Researcher: The target is a hypervirulence associated protein with a TUDOR domain, from Gammaproteobacteria.

Its sequence, possibly just one domain, is: MEFKKGDVVTWKSQAAGSWKTKTGTVISVLSAKGKPDRYVVEVPPPSGSKAKPKKYFPRTSALKKVEQDA

The starting binder is a nanobody: EVQLVESGGGVVQPGGSLRLSCAASGFTISSYSMYWYRQAAGIERELIASILRDGSTIYVKSVKGRFTISRDNSENTMYLQMNSLRAEDTGLYYCATRPSTDEDDLNLDHWGQGTLVTVSS

Predicted complex (target, then binder):
Amino acid sequence: MEFKKGDVVTWKSQAAGSWKTKTGTVISVLSAKGKPDRYVVEVPPPSGSKAKPKKYFPRTSALKKVEQDA
Amino acid sequence: EVQLVESGGGVVQPGGSLRLSCAASGFTISSYSMYWYRQAAGIERELIASILRDGSTIYVKSVKGRFTISRDNSENTMYLQMNSLRAEDTGLYYCATRPSTDEDDLNLDHWGQGTLVTVSS
């Protein structure tokens, strides 16, 4: 699975015993020896929030690209 | 209390080398993923390298092959060996971590004060 900067991706992350779906934009690509690339994903705050966007480093196997034709 | 102290920054010509150190106290560095960030003037901090709990290392493509992250568990210290330095490598370098089981969260809790690297010709 390969992504690039600017791709919109989604994944399920676990917090407090429950799974939550996160969606964000790939902002950085990192390489590991003998492993698929790994991505920094930036998630905007909820609408109306003053918080800064949050950054995540999810496992590549959890990522799915969001199709942009809707 | 967790503390991270960077050292080893300086001024170097293009093509030169520097080795940065990140001395950690208050936790065991092999228990958590550790990160190097870089901040150039006018740009947000960017993740450039990580060493994961299992010892695997990850790099942005602009530094892969030139930079090597490592750790010495007996000295509780992480290193960044920087070779073939370029002008675009100029910036403030930070080490950081989040001592937590949530490995995919980059809202890191603990940061060093940074060490300045200047590559100029």

Where does it sit?

Modeller: It covers target strands and loops that include Leu30, Ser31 and the stretch from Lys55 to Arg59, mainly using its CDR2 and CDR3 loops and framework. Numbering is sequential along each chain, without an antibody scheme. All structures and outcomes here are computed, not measured.

Researcher: The first trial changes binder tyrosine 35 to tryptophan in CDR1 and serine 56 to phenylalanine in CDR2. Tyr35 rests on target Phe57, while Ser56 grazes target Lys35. Is this a downgrade from the start?

Modeller: Yes, a predicted downgrade. The variant has no reliable placement on the target, and this pair alone cannot show which mutation is responsible. The starting design remains the current lead.

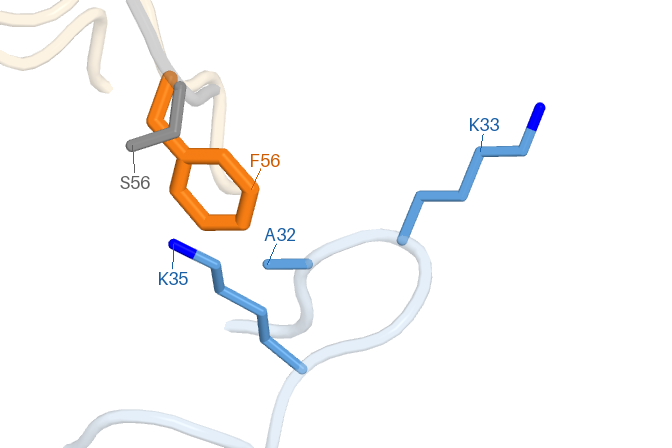
Serine 56 to phenylalanine near target Ala32, Lys33 and Lys35, with the old side chain gray, the new one orange and target residues blue. Only one of the repeated predictions is pictured each time, with dashes for its possible hydrogen bonds; the text follows the consensus of the predictions, so the two can differ.

Researcher: Next come tyrosine 59 to leucine in CDR2 and leucine 106 to glutamine in CDR3. Tyr59 shares a backbone hydrogen bond with target Ser31. Leu106 shares one with target Lys55 and nestles against target Val40, Lys55, Tyr56 and Phe57. Might this variant bind more poorly?

Modeller: Yes, far poorer binding is expected, with no dependable pose. Polar glutamine may be ill suited to that largely hydrophobic patch, though neither mutation is isolated.

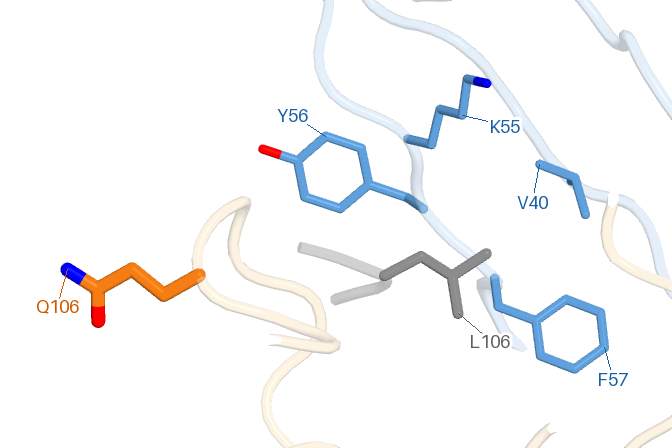
Leucine 106 to glutamine, overlaid on the earlier design's pose, with target Val40, Lys55, Tyr56 and Phe57.

Researcher: At the same contacts, does tyrosine 59 to asparagine with leucine 106 to glutamine make a better binder?

Modeller: No, a far worse one is predicted, again without a trustworthy pose. Glutamine is the common factor, but both variants also lose Tyr59.

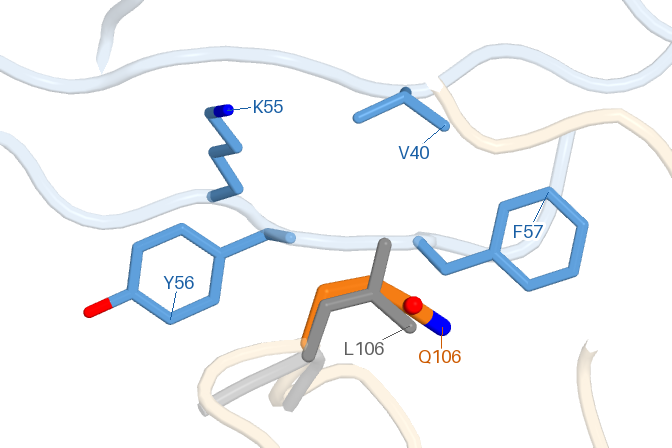
Leucine 106 to glutamine beside target Val40, Lys55, Tyr56 and Phe57.

Researcher: Should tyrosine 35 to tryptophan alone, replacing the ring against target Phe57, be considered a downgrade?

Modeller: Yes, a computed downgrade, and its placement is uncertain. This mutation is enough by itself, perhaps because the larger ring crowds the interface.

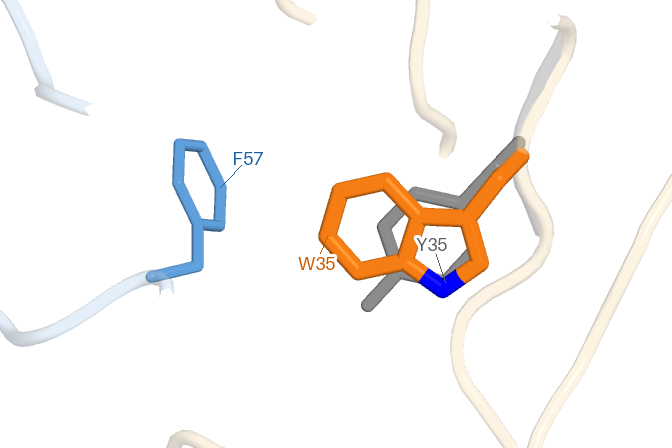
Tyrosine 35 to tryptophan beside target Phe57.

Researcher: Binder Asp54 in CDR2 only brushes target Lys35. Might changing aspartate 54 to glycine weaken binding?

Modeller: No, predicted binding is similar. Gly54 makes no lasting contact. Binder Ser56 and Lys64 gain hydrogen bonds to target Lys35 and Ser31 respectively, and binder Ile58 reaches target Ala32, while binder Asn107 leaves target Lys54. The aspartate seems dispensable, but the mutation is not kept.

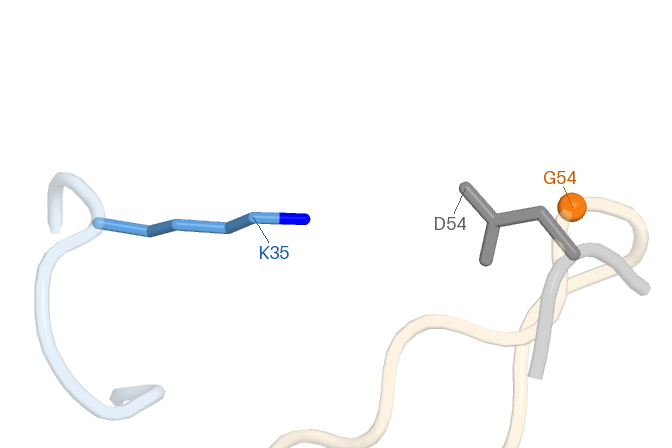
Aspartate 54 to glycine near target Lys35.

Researcher: Take tyrosine 59 to isoleucine, at the backbone bond to target Ser31, with leucine 106 to tyrosine, at the patch around target Val40. Does that improve the binder?

Modeller: No, it is predicted to be far worse, with no clear pose. Tyrosine may be too bulky for the space leucine fills, although position 59 also changes.

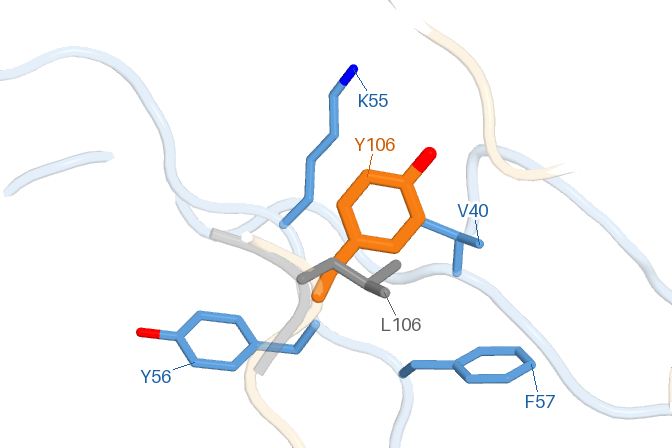
Leucine 106 to tyrosine with target Val40, Lys55, Tyr56 and Phe57.

Researcher: Now leucine 106 to aspartate, at that same patch, accompanies asparagine 107 to tyrosine. Asn107 lies against target Lys54. Is this a downgrade?

Modeller: Yes, a large one in the predictions. No pose is reliable enough to read contacts from, but burying a charge where leucine sat would plausibly be costly.

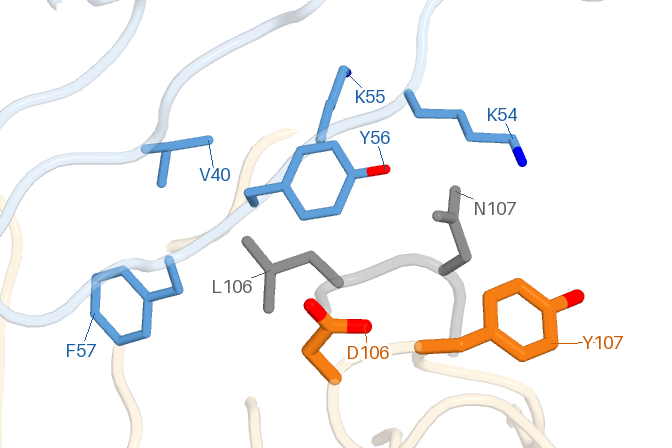
Leucine 106 to aspartate and asparagine 107 to tyrosine, overlaid on the earlier pose, with target Val40 and Lys54 through Phe57.

Researcher: Another trial pairs tyrosine 35 to tryptophan, beside target Phe57, with aspartate 105 to serine in CDR3. Asp105 skims target Lys55 and Tyr56. Might binding suffer?

Modeller: Yes, poorer binding is expected, and the pose is unresolved. Trp35 could account for it, given its effect alone. The starting design is still the current lead.

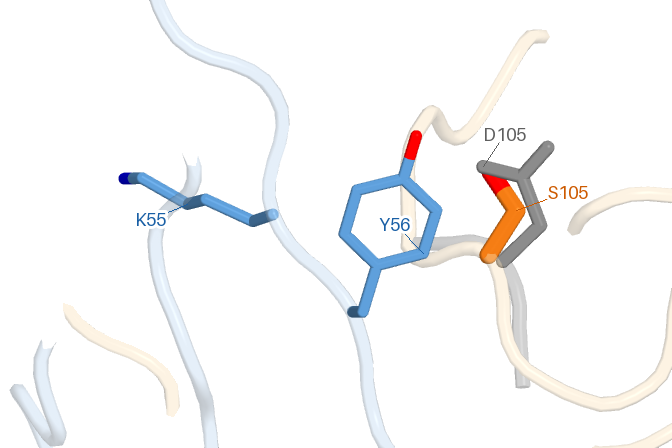
Aspartate 105 to serine near target Lys55 and Tyr56.

Researcher: Consider serine 56 to isoleucine and tyrosine 59 to threonine. Ser56 hardly reaches target Lys35, and Tyr59 bonds through its backbone to target Ser31. Do these make a better binder?

Modeller: Yes, they are predicted to, and this becomes the current lead. Ile56 lies against target Lys35, plausibly using lysine's hydrocarbon stem, while Thr59 keeps the backbone bond. Binder Ile58 shifts from target Ser31 to Ala32, binder Lys61 meets target Val29, and binder Asp104 hydrogen-bonds to target Trp11. Binder Asn107 loses target Lys54. Added packing may explain the gain, but neither mutation earns sole credit.

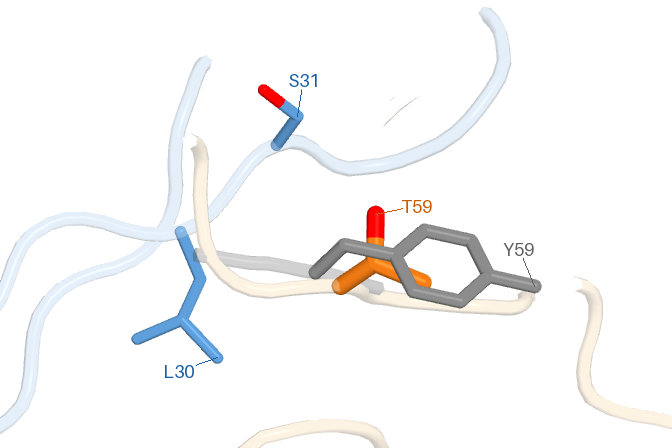
Tyrosine 59 to threonine beside target Leu30 and Ser31.

Researcher: Next are threonine 59 to isoleucine, at that backbone bond, and aspartate 102 to tyrosine in CDR3, where Asp102 touches target Ala15. Is this a downgrade from the current lead?

Modeller: No, a predicted upgrade, and both carry forward. Ile59 retains the bond, Tyr102 rests on target Gln14, and binder Lys61 adds contact with target Leu30. The ring may offer more packing surface, though the effects are not separated. Since Ile59 is acceptable here, Tyr106 looks the likelier cause of their earlier joint setback.

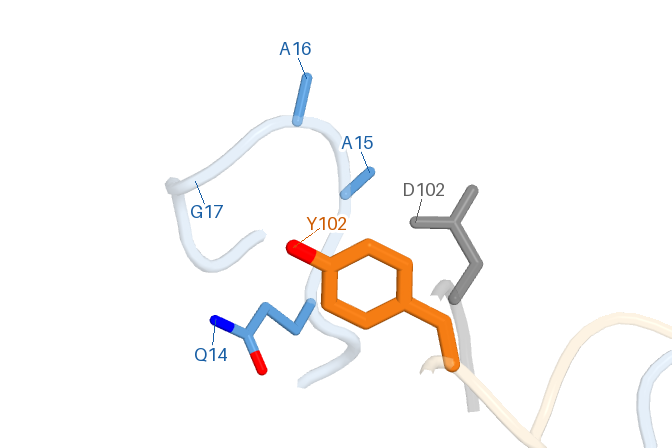
Aspartate 102 to tyrosine with target Gln14, Ala15, Ala16 and Gly17.

Researcher: Binder Ile58 in CDR2 contacts target Leu30, Ala32 and Phe57. Might the isoleucine 58 to tyrosine variant bind more poorly?

Modeller: No, it is expected to bind better and becomes the current lead. Tyr58 keeps those partners and adds target Arg38. An aromatic ring can lie against both hydrophobic groups and arginine, which probably outweighs the losses: binder Tyr35 leaves target Phe57, binder Val60 leaves target Leu30, and binder Thr57 loses a backbone bond to target Lys33.

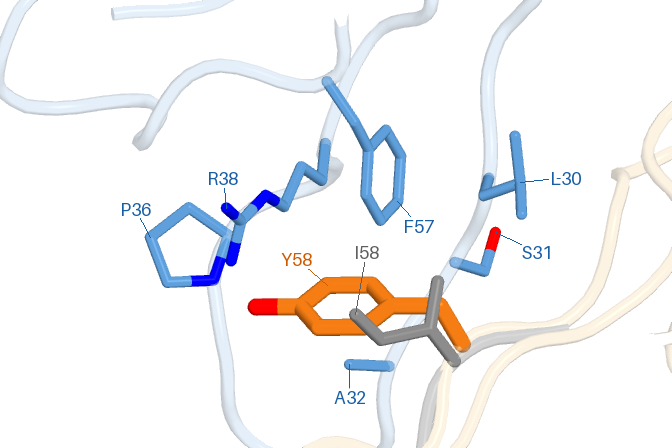
Isoleucine 58 to tyrosine among target Leu30, Ala32, Arg38 and Phe57.

Researcher: In CDR2, Leu52 grazes target Arg38 and Ile56 leans on target Lys35. Do leucine 52 to glutamine and isoleucine 56 to tyrosine improve the binder?

Modeller: No, the prediction is about the same, so neither is kept. Gln52 hydrogen-bonds to target Arg38 and touches target Phe57, while Tyr56 stays against target Lys35. The contacts do not explain why nothing is gained.

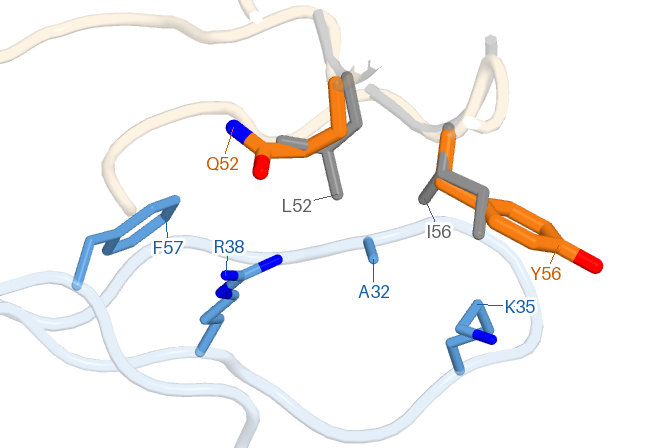
Isoleucine 56 to tyrosine and leucine 52 to glutamine with target Ala32, Lys35, Arg38 and Phe57.

Researcher: Changing isoleucine 59 to tyrosine restores the original residue at the backbone bond to target Ser31. Is that a downgrade?

Modeller: No, essentially a lateral move in the predictions, and Ile59 stays. The bond persists. Binder Tyr58 gains target Ser31 and binder Val60 regains target Leu30, while binder Lys61 loses its contacts with target Val29 and its salt bridge to target Asp37. Position 59 seems to contribute chiefly through its backbone.

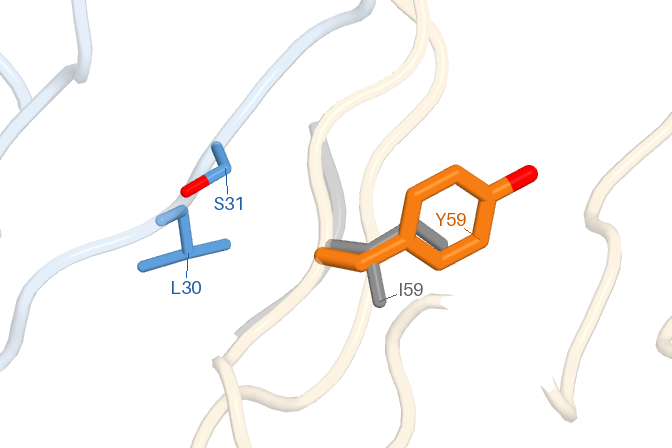
Isoleucine 59 to tyrosine beside target Leu30 and Ser31.

Researcher: In CDR3, take aspartate 104 to tryptophan and aspartate 105 to threonine. Asp104 hydrogen-bonds to target Trp11 and Ser13, touches target Pro58 and pairs backbones with target Phe57. Asp105 rests on target Tyr56. Might binding weaken?

Modeller: No, better binding is expected, making this the current lead. Trp104 gives up the bonds to target Trp11 and Ser13, but keeps the backbone pairing and spreads across target Arg38, Phe57 and Pro58. Thr105 stays on target Tyr56. Binder Glu103 gains target Ala15 and a salt bridge to target Lys22, while binder Tyr102 leaves target Gln14. Broad aromatic packing is a plausible reason, though threonine may contribute.

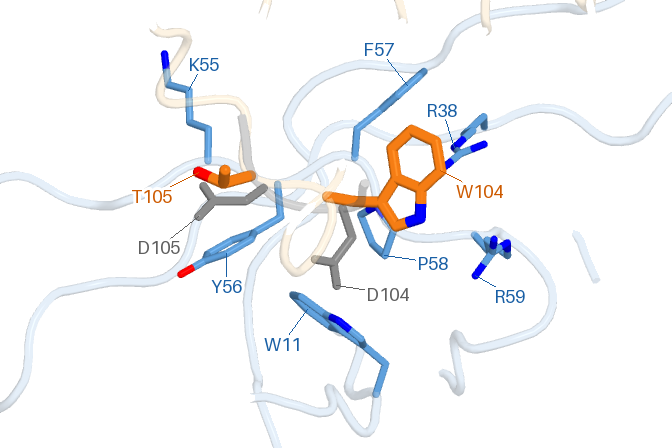
Aspartate 104 to tryptophan and aspartate 105 to threonine with target Trp11, Arg38, Tyr56, Phe57 and Pro58.

Researcher: Binder Tyr102 now touches target Ala15, and Trp104 covers the patch just described. Do tyrosine 102 to tryptophan and tryptophan 104 to phenylalanine make a better binder?

Modeller: No, a worse one is predicted, so both are dropped. Trp102 meets target Gln14. Phe104 keeps the backbone bond but trades target Pro58 for Arg59, and binder Glu103 loses target Ala15. The smaller ring at 104 may fit less well, or the larger one at 102 may shift the loop.

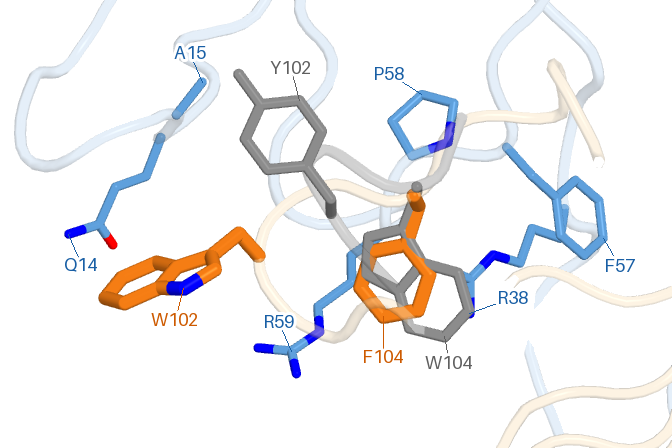
Tryptophan 104 to phenylalanine and tyrosine 102 to tryptophan with target Gln14, Ala15, Arg38 and Phe57 through Arg59.

Researcher: In CDR2, Ser50 scarcely reaches target Phe57, and Thr57 brushes target Ser31 and Ala32. Is serine 50 to phenylalanine with threonine 57 to leucine a downgrade?

Modeller: Yes, a large predicted downgrade, and the current lead stands. Leu57 remains peripheral, while Phe50 presses on target Leu30, Arg38 and Phe57. Binder Tyr58 loses target Phe57, and binder Glu103 loses target Ala15 and Lys22. The new ring may compete for space that Tyr58 already uses.

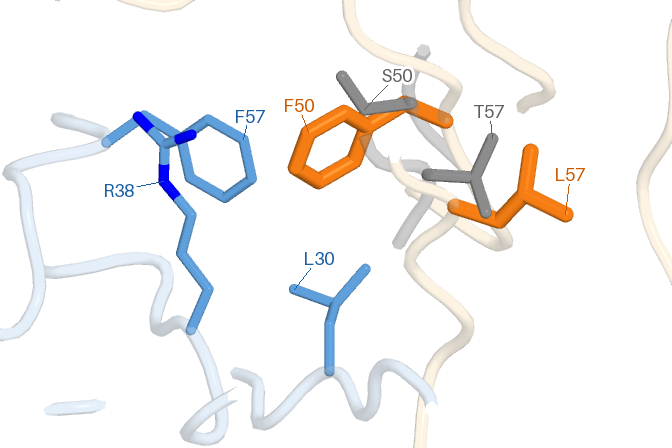
Serine 50 to phenylalanine and threonine 57 to leucine with target Leu30, Arg38 and Phe57.

Researcher: Take threonine 57 to tyrosine, at that same light contact, with tyrosine 58 to glutamine. Tyr58 lies across target Leu30, Ala32, Arg38 and Phe57. Might this bind more poorly?

Modeller: Yes, far poorer binding is expected, so neither is kept. Tyr57 makes only glancing contact, and Gln58 keeps its predecessor's partners and adds target Ser31. Binder Tyr35 and Leu52 meet target Phe57, with Leu52 also reaching target Arg38. These contacts alone do not explain the drop, but flexible, polar glutamine may be a poor substitute for a ring.

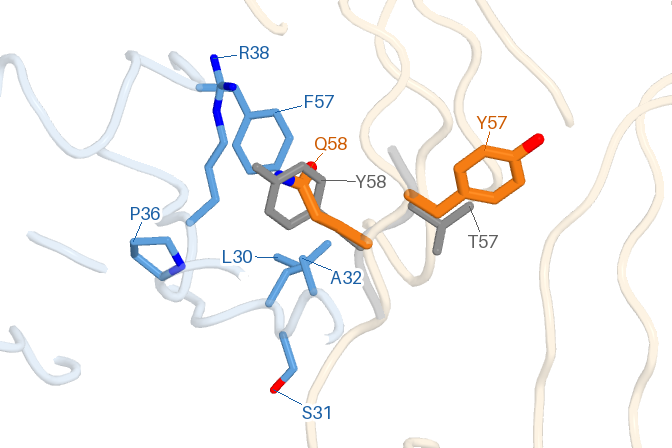
Tyrosine 58 to glutamine and threonine 57 to tyrosine with target Leu30, Ser31, Ala32, Arg38 and Phe57.

Researcher: Which design is best overall?

Modeller: The one carrying Ile56, Tyr58, Ile59, Tyr102, Trp104 and Thr105. It is predicted to bind far better than the start, with a confidently modelled interface.

Its sequence is: EVQLVESGGGVVQPGGSLRLSCAASGFTISSYSMYWYRQAAGIERELIASILRDGITYIVKSVKGRFTISRDNSENTMYLQMNSLRAEDTGLYYCATRPSTYEWTLNLDHWGQGTLVTVSS

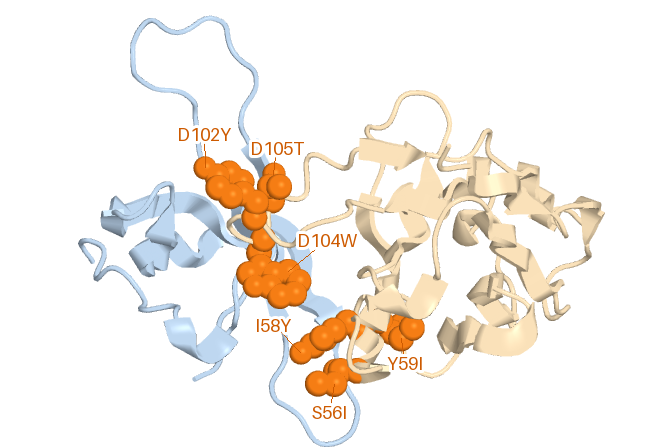
The final complex, with the target pale blue, the binder pale orange and side chains that differ from the start as orange spheres.

Researcher: What does this target want from a binder?

Modeller: The predictions favor hydrophobic and aromatic packing around target Phe57, supplied by binder Leu47, Tyr58, Trp104 and Leu106. Only the gain from Tyr58 is isolated by a single mutation. At the edges, they favor binder Ile56 against target Lys35, Tyr102 against target Ala15 and Thr105 against target Tyr56.

Backbone hydrogen bonds join binder positions 59, 61, 104 and 106 to target Ser31, Val29, Phe57 and Lys55 respectively, with position 59 accepting several side chains. Binder Glu44, Lys61 and Glu103 supply opposite charges to target Lys55, Asp37 and Lys22.

The predictions disfavor tryptophan at binder position 35. On the evidence of paired mutations, they also disfavor glutamine, aspartate or tyrosine at 106, glutamine at 58, and a bulky ring at 50.